The target was an OmpR/PhoB-type domain-containing protein from Burkholderiales, and the sequence used may be just one domain of it. Its binding site combined a largely nonpolar patch of helix and strand with neighbouring loops, including both ends of the chain.

Target sequence: MRLPPTEHRLLAVLVVNASKVRTTPELLRMVWGPNQADNTHYLRIYIGRLKHKLKENPAQPQYLITETCVGYRFELP

The binder was a nanobody, numbered here sequentially rather than by an antibody scheme.

Starting sequence: EVQLVESGGGLVQPGGSLRLSCAASGSIFGAIYTAWYRQAPGKGRELVAGIVDGIETNYADSVKGRFTISRDNAKNTLYLQMNSLRPEDTAVYYCAFLIDDDYYYAIFPYWGQGTLVTVSS

Predicted starting complex, target first:
Amino acid sequence: MRLPPTEHRLLAVLVVNASKVRTTPELLRMVWGPNQADNTHYLRIYIGRLKHKLKENPAQPQYLITETCVGYRFELP
Amino acid sequence: EVQLVESGGGLVQPGGSLRLSCAASGSIFGAIYTAWYRQAPGKGRELVAGIVDGIETNYADSVKGRFTISRDNAKNTLYLQMNSLRPEDTAVYYCAFLIDDDYYYAIFPYWGQGTLVTVSS
Repeated sequence: MRLPPTEHRLLAVLVVNASKVRTTPELLRMVWGPNQADNTHYLRIYIGRLKHKLKENPAQPQYLITETCVGYRFELP
Repeated sequence: EVQLVESGGGLVQPGGSLRLSCAASGSIFGAIYTAWYRQAPGKGRELVAGIVDGIETNYADSVKGRFTISRDNAKNTLYLQMNSLRPEDTAVYYCAFLIDDDYYYAIFPYWGQGTLVTVSS
């Protein structure tokens, strides 16, 4: 089965700006819309799901990098 | 398992053009992301251009208007048309794919070995 639609959209948004940080409010807005910008726990859950499918090592992330208090960026290692 | 082979690099004068190809050994239908990266001597690898979901393109600011990324799913090939080349474009160019694999329920990256582009007068 392909990625669920929300996971797919989140990955696409991060990948199109590879190596650049997307802020948490930007990601919430781009993936879930403007009225969801305050819902950071959704973002964390979906990032976790993507990390699992990317086979991320939680001790040394290589694809989805958390920028503490800012947001996330995608790298292609 | 997918293998990527780049071709089309070479020596060209400033203002010249080259077309890079990246042939995949398997279907690229599940490719979420297909992209060209480059690495100049002594520098880190940087994104040049990418295609997300086969539709949405993004370009590094330094190549906008000069480079065009495209792909042919029937031939499993990614292209980079490079026009108005400058000495600053000299680098090894790599293609990269991010593929959603239904069988393993996972997403895998693939890289080519690189093709050298030299722009020199």

A script chose the edits, and each candidate was built on and compared with the incumbent, the best design up to that point. Every structure and outcome came from computational prediction, with no assay behind it.

## Candidate 1

With Phe29→Asp + Asp102→Phe in place, the target was predicted to be engaged better than by the starting design. In CDR3, Asp102 had rested against the target's Met1, whereas Phe102 lay against its Arg2, whose long side chain can suit an aromatic ring. The binder's Val52 also reached target Val15. Position 29, in CDR1, made no lasting contact either way. The credit could not be divided, and both edits entered the incumbent.

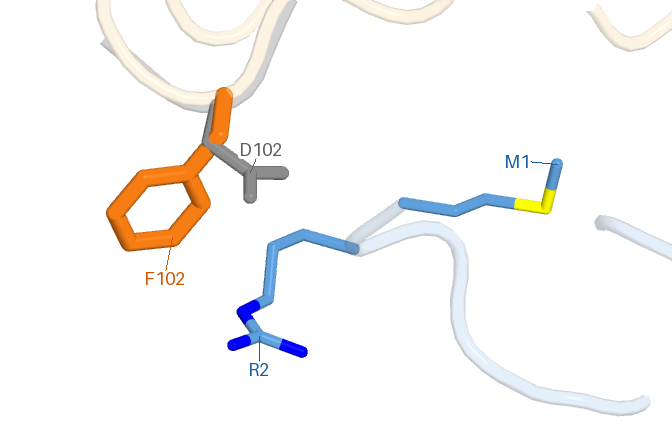
Asp102→Phe beside target Met1 and Arg2, with the old side chain in gray, the new one in orange and target residues in blue. The close-ups each come from a single predicted structure, whose polar contacts are dashed; a bond that most other predictions lack is treated as absent in the text.

## Candidate 2

When introduced into this binder, Asp101→Gln + Ile107→Leu had essentially no effect on predicted binding. Neither residue at CDR3 position 101 held a contact. Leu107 kept isoleucine's contacts with target Leu3 and Leu54 and its main-chain hydrogen bond to target Lys53, though it no longer nestled against that lysine. The similar nonpolar side chain appeared to do much the same job, and the incumbent stayed.

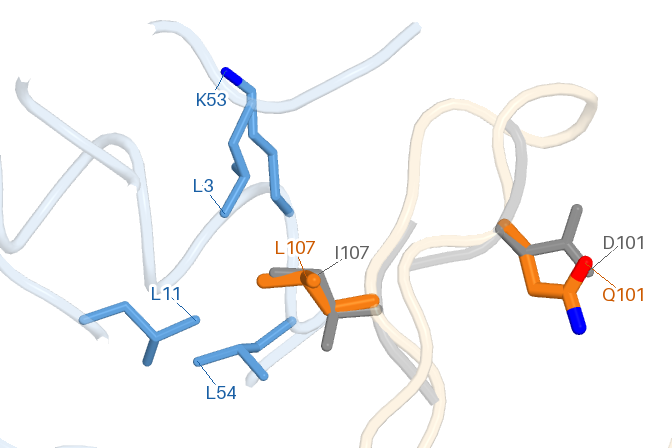
Ile107→Leu + Asp101→Gln, shown with target Leu3, Leu11, Lys53 and Leu54.

## Candidate 3

Next came Tyr33→Trp + Asn58→His. It left modelled binding about the same. The larger ring at CDR1 position 33 kept target Val15 but traded Leu76 for Val16. In CDR2, His58 still touched target Val16 without asparagine's hydrogen bond to its backbone, and Val52 lost its hold on target Ala12, Val15 and Val16. Tryptophan's broad surface may have offset those losses, but neither edit was kept.

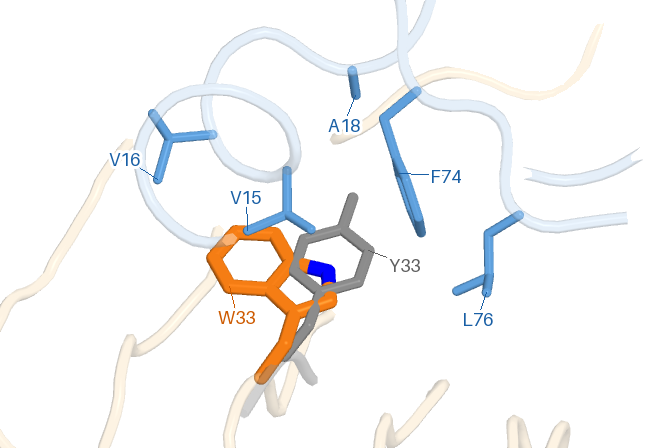
Tyr33→Trp among target Val15, Val16, Ala18, Phe74 and Leu76.

## Candidate 4

With Asp53→Glu + Phe102→Trp, the target was predicted to be engaged worse than by the incumbent. Asp53, in CDR2, had hydrogen-bonded to target His8. Glutamate stayed against the histidine but lost the bond, perhaps because its extra carbon misplaced the carboxylate. Trp102 meanwhile touched target Met1 instead of Arg2, so either edit could have been responsible.

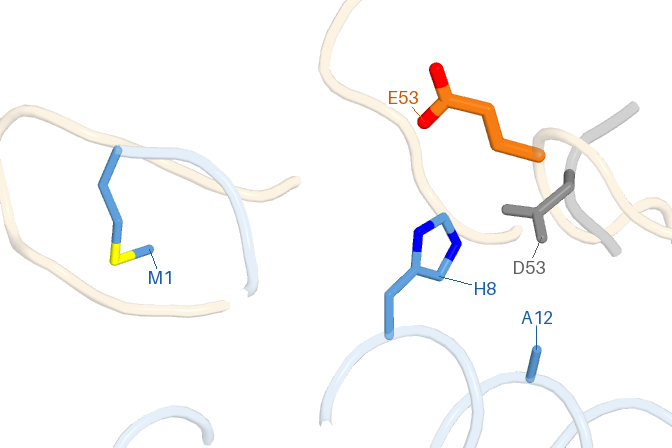
Asp53→Glu near target Met1, His8 and Ala12.

## Candidate 5

Introducing Asp53→Asn + Phe102→His impaired predicted binding. Asn53 preserved the hydrogen bond to target His8, and His102 touched target Met1 and Arg2 while adding hydrogen bonds to the Met1 backbone. These contacts did not explain the decline. Aspartate's charge may have mattered beyond its hydrogen bond, though the edit at 102 clouded that inference.

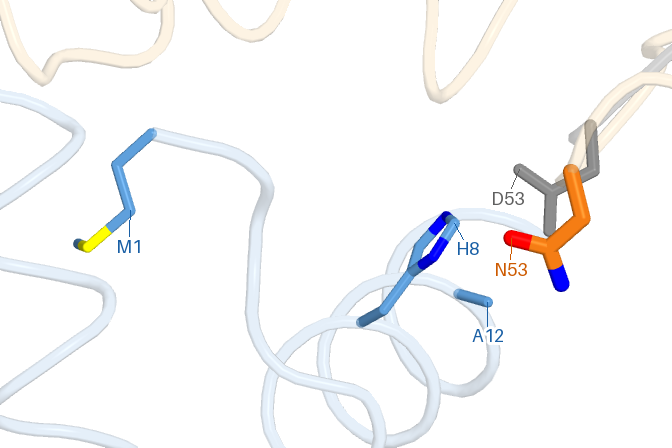
Asp53→Asn with target Met1, His8 and Ala12.

## Candidate 6

The next pair was Asn58→Asp + Ala106→Pro. It hurt predicted binding severely, leaving no reliable placement of the nanobody. Asn58 had hydrogen-bonded to the backbone of target Val16, and aspartate lacks its amide donor. Ala106, in CDR3, had touched target Lys55. A rigid proline there might have distorted the loop just before the main-chain bond made by the binder's Ile107.

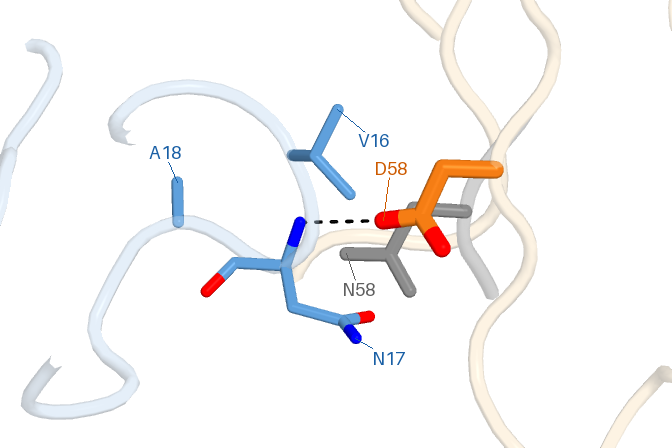
Asn58→Asp beside target Val16, Asn17 and Ala18.

## Candidate 7

Carrying Asp53→Ser + Phe102→Ser, the binder was predicted to engage the target worse than the incumbent did. Ser53 only grazed target His8, without the hydrogen bond, and Ser102 brushed target Met1 instead of lying against Arg2. Both side chains were probably too small for these spots. New contacts from Ile32 to target Leu3 and from Leu98 to target Leu76 did not compensate.

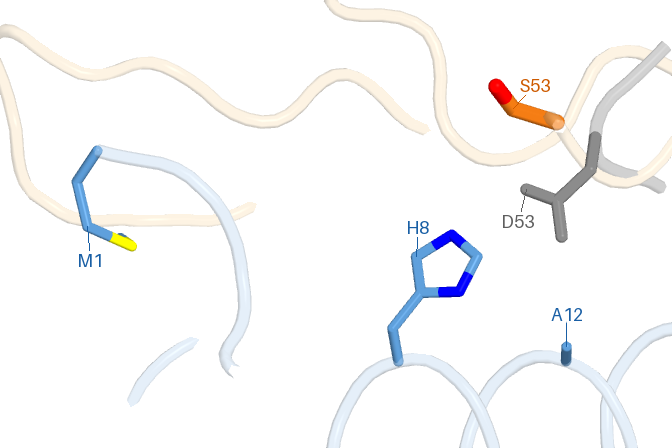
Asp53→Ser near target Met1, His8 and Ala12.

## Candidate 8

When introduced into CDR2, Thr57→Leu + Asn58→Ile weakened modelled binding. Thr57 had skimmed target Val16, and leucine made no lasting contact. Ile58 still leaned on that valine but had no polar group to offer its backbone. Extra nonpolar surface seemed a poor exchange for the hydrogen bond, although the two edits were not separated.

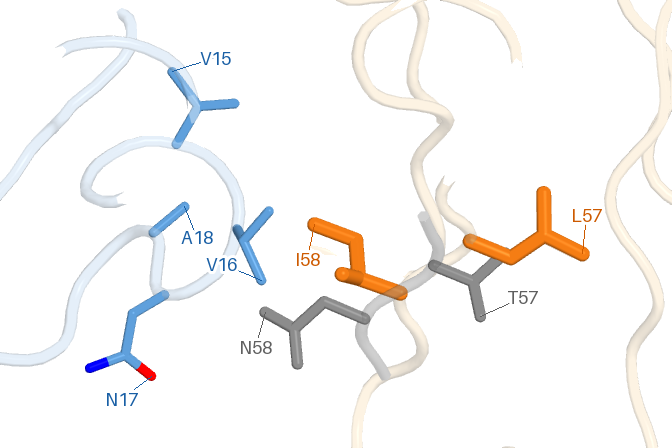
Asn58→Ile + Thr57→Leu alongside target Val15, Val16, Asn17 and Ala18.

## Candidate 9

Then came Tyr33→Asp + Tyr105→Ser. It hurt predicted binding badly, and no dependable complex emerged. Tyr33 had covered target Val15 and Leu76, while Tyr105, in CDR3, had lain against target Lys53. Both rings were removed at once, but a charge facing the nonpolar valine and leucine was a plausible cause.

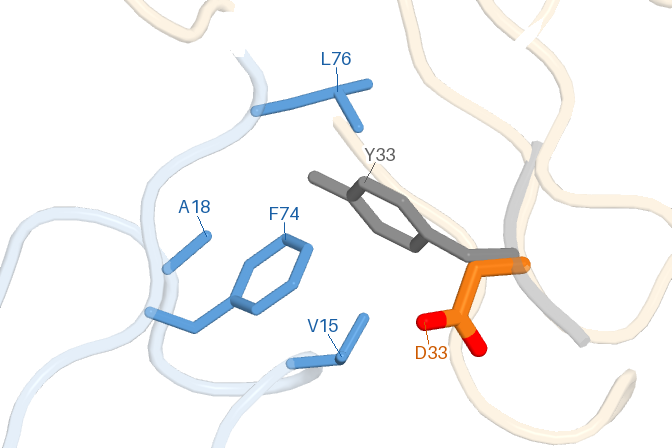
Tyr33→Asp, laid onto the incumbent's pose, with target Val15, Ala18, Phe74 and Leu76.

## Candidate 10

With Asp29→Phe + Asn58→Asp in place, computed engagement of the target was worse than the incumbent's. Position 29 again held no contact. Asp58 still touched target Val16, but its hydrogen bond moved to the backbone of target Asn17. Glu56 also let go of target Val16, and Tyr105 of target Lys53. Since Asp58 allowed a defined complex here, Pro106 had probably contributed to the collapse in candidate 6.

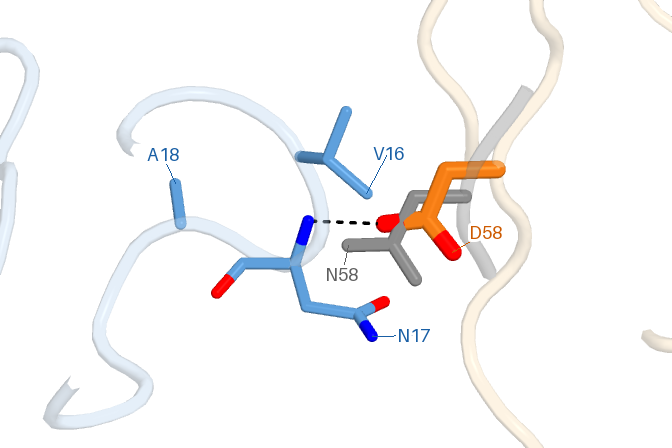
Asn58→Asp next to target Val16, Asn17 and Ala18.

## Candidate 11

In this binder, Ile28→Thr + Tyr105→Glu improved predicted binding. Position 28, in CDR1, made no lasting contact before or after. Glu105 gave up tyrosine's close fit against target Lys53 and only brushed that residue and Met1, while Asp100 gained contact with target Arg2. An acid may have suited this basic neighbourhood, but Glu105 formed no salt bridge and the contacts explained little. Both edits joined the incumbent.

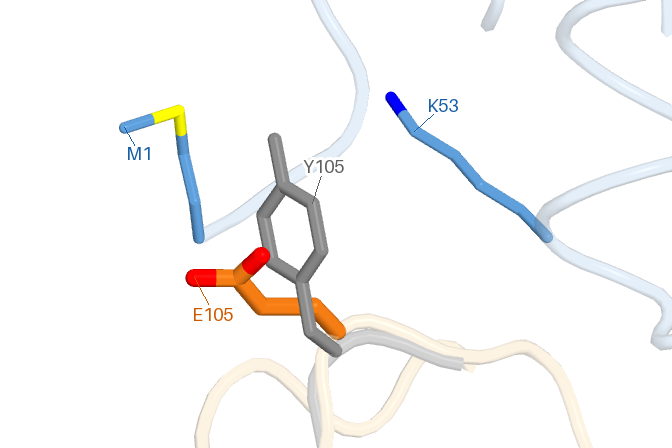
Tyr105→Glu with target Met1 and Lys53.

## Candidate 12

Tyr33→Ala + Leu98→Gly followed. It hurt modelled binding greatly, with no convincing pose remaining. Tyr33 had spanned target Val15 and Leu76, and Leu98, in CDR3, had met target Phe74. Trimming both probably left much of this nonpolar patch uncovered, and glycine may also have loosened the loop.

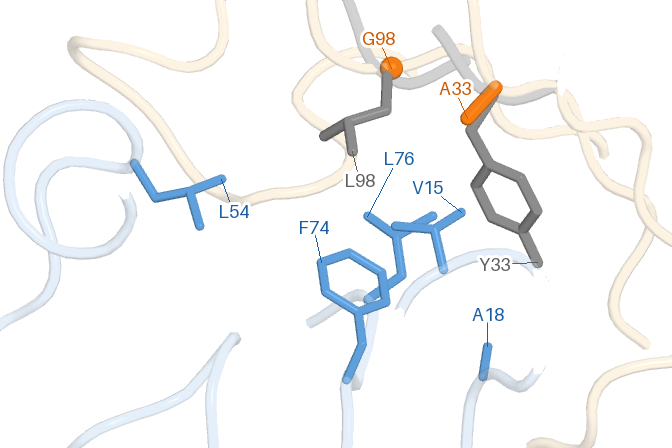
Tyr33→Ala + Leu98→Gly, laid onto the incumbent's pose, with target Val15, Ala18, Leu54, Phe74 and Leu76.

## Candidate 13

With Asp29→Trp + Asn58→Ile, the target was predicted to be engaged far worse than by the incumbent. Asp29 had by now formed a salt bridge with target Arg2, which tryptophan merely grazed. Ile58 again touched target Val16 without bonding to its backbone. Losing the salt bridge as well might explain why the drop exceeded that of candidate 8, although the incumbents differed.

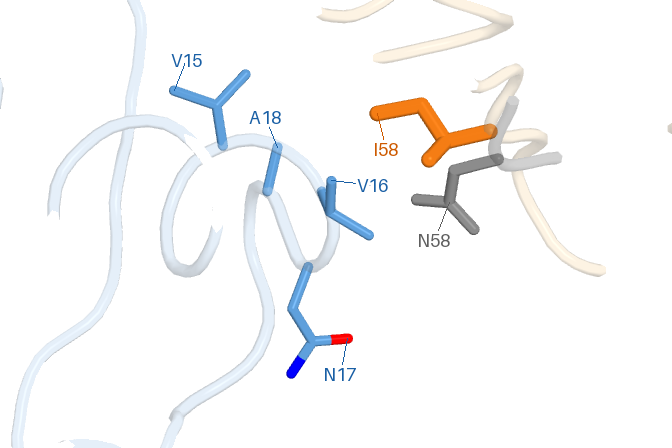
Asn58→Ile near target Val15, Val16, Asn17 and Ala18.

## Candidate 14

When introduced together, Phe102→Glu + Ile107→Leu improved predicted binding. Glu102 kept the contacts that phenylalanine made in this incumbent, touching target Met1 and Arg2 with a main-chain hydrogen bond to Met1. It also put a negative charge near the arginine. Leu107 retained target Leu3, Lys53 and Leu54 and the main-chain bond to Lys53, and now reached target Leu11 too. Leucine had brought no evident gain in candidate 2, so any benefit may have depended on its surroundings. Both edits were carried forward.

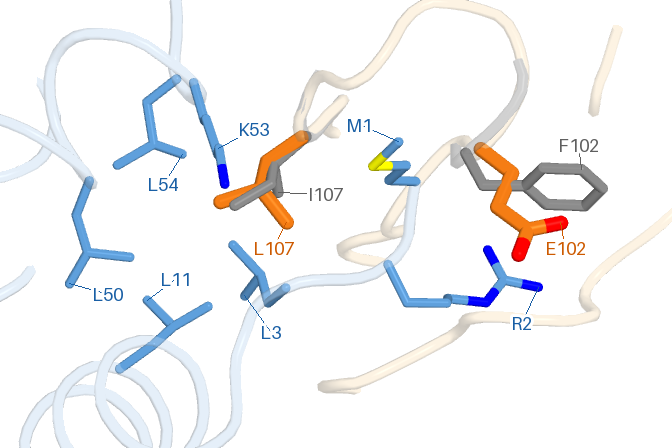
Ile107→Leu + Phe102→Glu among target Met1, Arg2, Leu3, Leu11, Leu50, Lys53 and Leu54.

## Candidate 15

The next edits were Tyr33→Met + Asp53→Thr. They hurt computed binding sharply. Met33 still reached target Val15 and Leu76, but Thr53 touched target His8 without a hydrogen bond. The interface also shifted: Ile55 picked up target Ala12 and Val16, and Ala106 target Lys55, while Glu56 lost target Val16 and Leu107 lost target Leu11. Removing a rigid ring and a polar anchor together may have unsettled the fit.

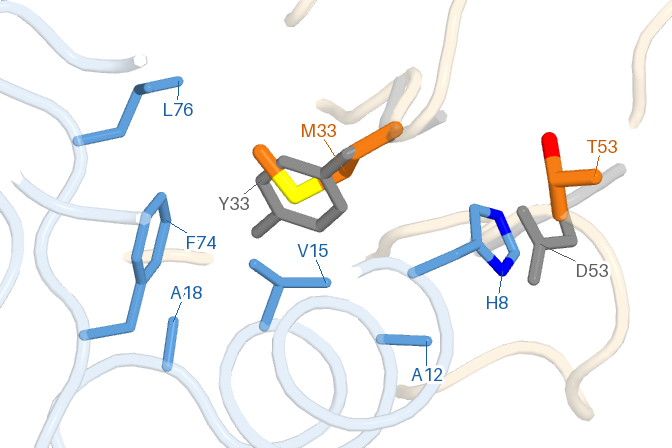
Tyr33→Met + Asp53→Thr with target His8, Ala12, Val15, Ala18, Phe74 and Leu76.

## Candidate 16

With Ala31→Val + Ala106→Glu in place, predicted engagement of the target was worse than the incumbent's. Ala106 had only skimmed target Lys53 and Lys55, whereas glutamate formed a salt bridge with Lys55. Glu105 also gained a hydrogen bond to the backbone of target Met1. The contacts thus did not account for the result. Val31 made no lasting contact, but its branched side chain could have disturbed CDR1.

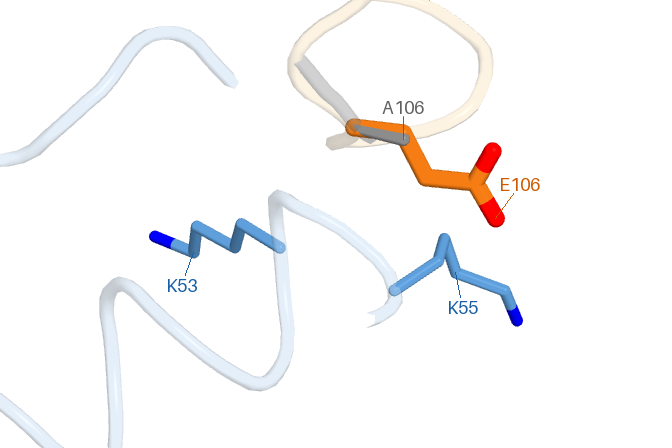
Ala106→Glu beside target Lys53 and Lys55.

## Candidate 17

Introducing Asp100→Glu + Leu107→Phe greatly impaired modelled binding. Asp100 had hydrogen-bonded to target Arg2 and the backbone of target Leu3. Glu100 lost those bonds, touching Leu3 and forming a salt bridge with target Lys53 instead. Phe107 kept leucine's contacts, and Tyr104 reached target Met1, but Glu102 came away from target Met1 and Arg2. The longer acid, the bulkier ring or both seem to have pulled CDR3 out of register with the target's N-terminus.

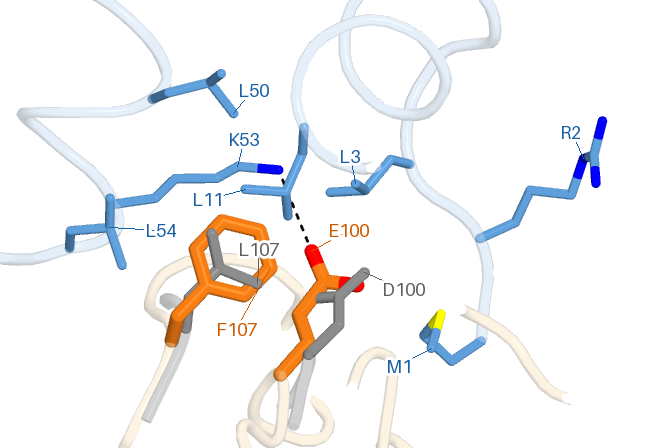
Leu107→Phe + Asp100→Glu among target Met1, Arg2, Leu3, Leu11, Leu50, Lys53 and Leu54.

## Candidate 18

Asp29→Tyr + Tyr33→Met came next. It hurt predicted binding. Tyr29 lay against target Arg2, which aspartate only brushed in this incumbent, but the negative charge was gone. Met33 again kept target Val15 and Leu76, while neighbouring Ile32 lost target His8. A flexible methionine may have supported CDR1 less well than a ring. The milder drop than in candidate 15 suggested that Thr53 had added to the damage there.

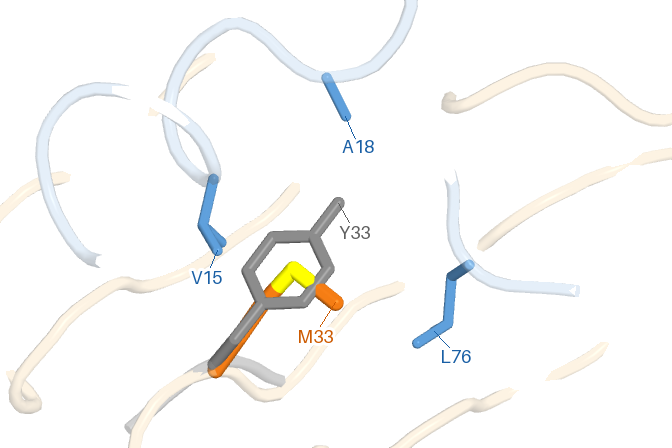
Tyr33→Met with target Val15, Ala18 and Leu76.

## Candidate 19

With Ile99→Leu + Leu107→Ile, the target was predicted to be engaged worse than by the incumbent. CDR3 position 99 held no contact in either form. Ile107 kept target Leu3, Lys53 and Leu54 and the main-chain bond, but no longer reached target Leu11. That was consistent with leucine fitting better in this version of the loop, though Leu99 could have acted indirectly.

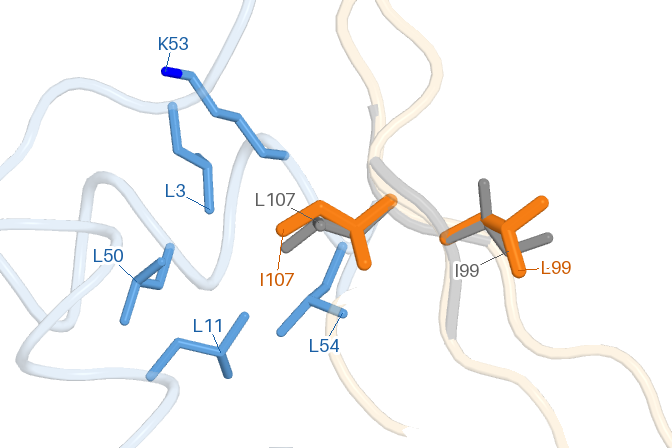
Leu107→Ile + Ile99→Leu, shown with target Leu3, Leu11, Leu50, Lys53 and Leu54.

## The best design

Candidate 14 was the best overall, with a confidently modelled interface and far better predicted binding than the starting design. Relative to the start, it carried Ile28→Thr + Phe29→Asp + Asp102→Glu + Tyr105→Glu + Ile107→Leu.

Final sequence: EVQLVESGGGLVQPGGSLRLSCAASGSTDGAIYTAWYRQAPGKGRELVAGIVDGIETNYADSVKGRFTISRDNAKNTLYLQMNSLRPEDTAVYYCAFLIDDEYYEALFPYWGQGTLVTVSS

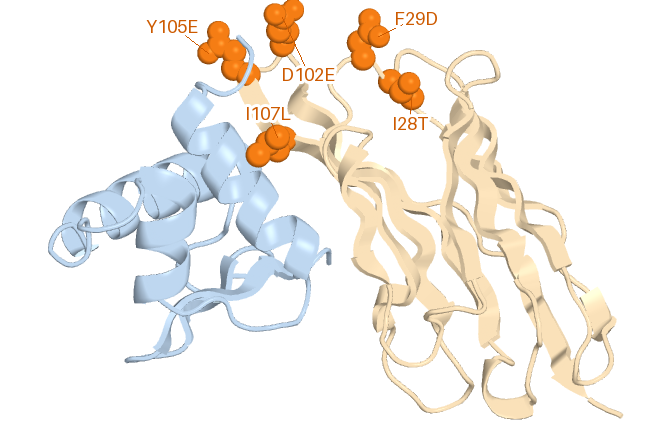
The whole final complex, with the target in pale blue, the binder in pale orange and side chains that differ from the start as orange spheres.

## What the target favored

Because edits came in pairs, preferences at single positions remained inferences. The predictions favored broad nonpolar cover of the target's hydrophobic patch. That meant an aromatic ring at binder position 33, over target Val15 and Leu76, and leucine at 98, against target Phe74. At 107 they favored a medium aliphatic side chain, probably leucine, among target Leu3, Leu11 and Leu54, with its main chain bonded to target Lys53. The binder's Ile32, Val52 and Pro109 and framework Tyr37 and Trp111 completed this surface but were never varied.

Around the patch, the predictions favored short, well-placed polar groups: Asp53 for target His8, Asn58 for the backbone of target Val16, and Asp100 for target Arg2 and the Leu3 backbone. Every candidate that replaced Asp53 or Asp100 fared worse, while His58 was tolerated alongside Trp33. Acids at 29, 102 and 105, near the target's N-terminus and its Lys53, all arrived in improved designs.

The predictions argued against small or charged residues at 33, glycine at 98, proline at 106, isoleucine or aspartate at 58, and lengthening the aspartates at 53 and 100. A new salt bridge was not enough to improve predicted binding, as the candidates carrying Glu100 and Glu106 showed.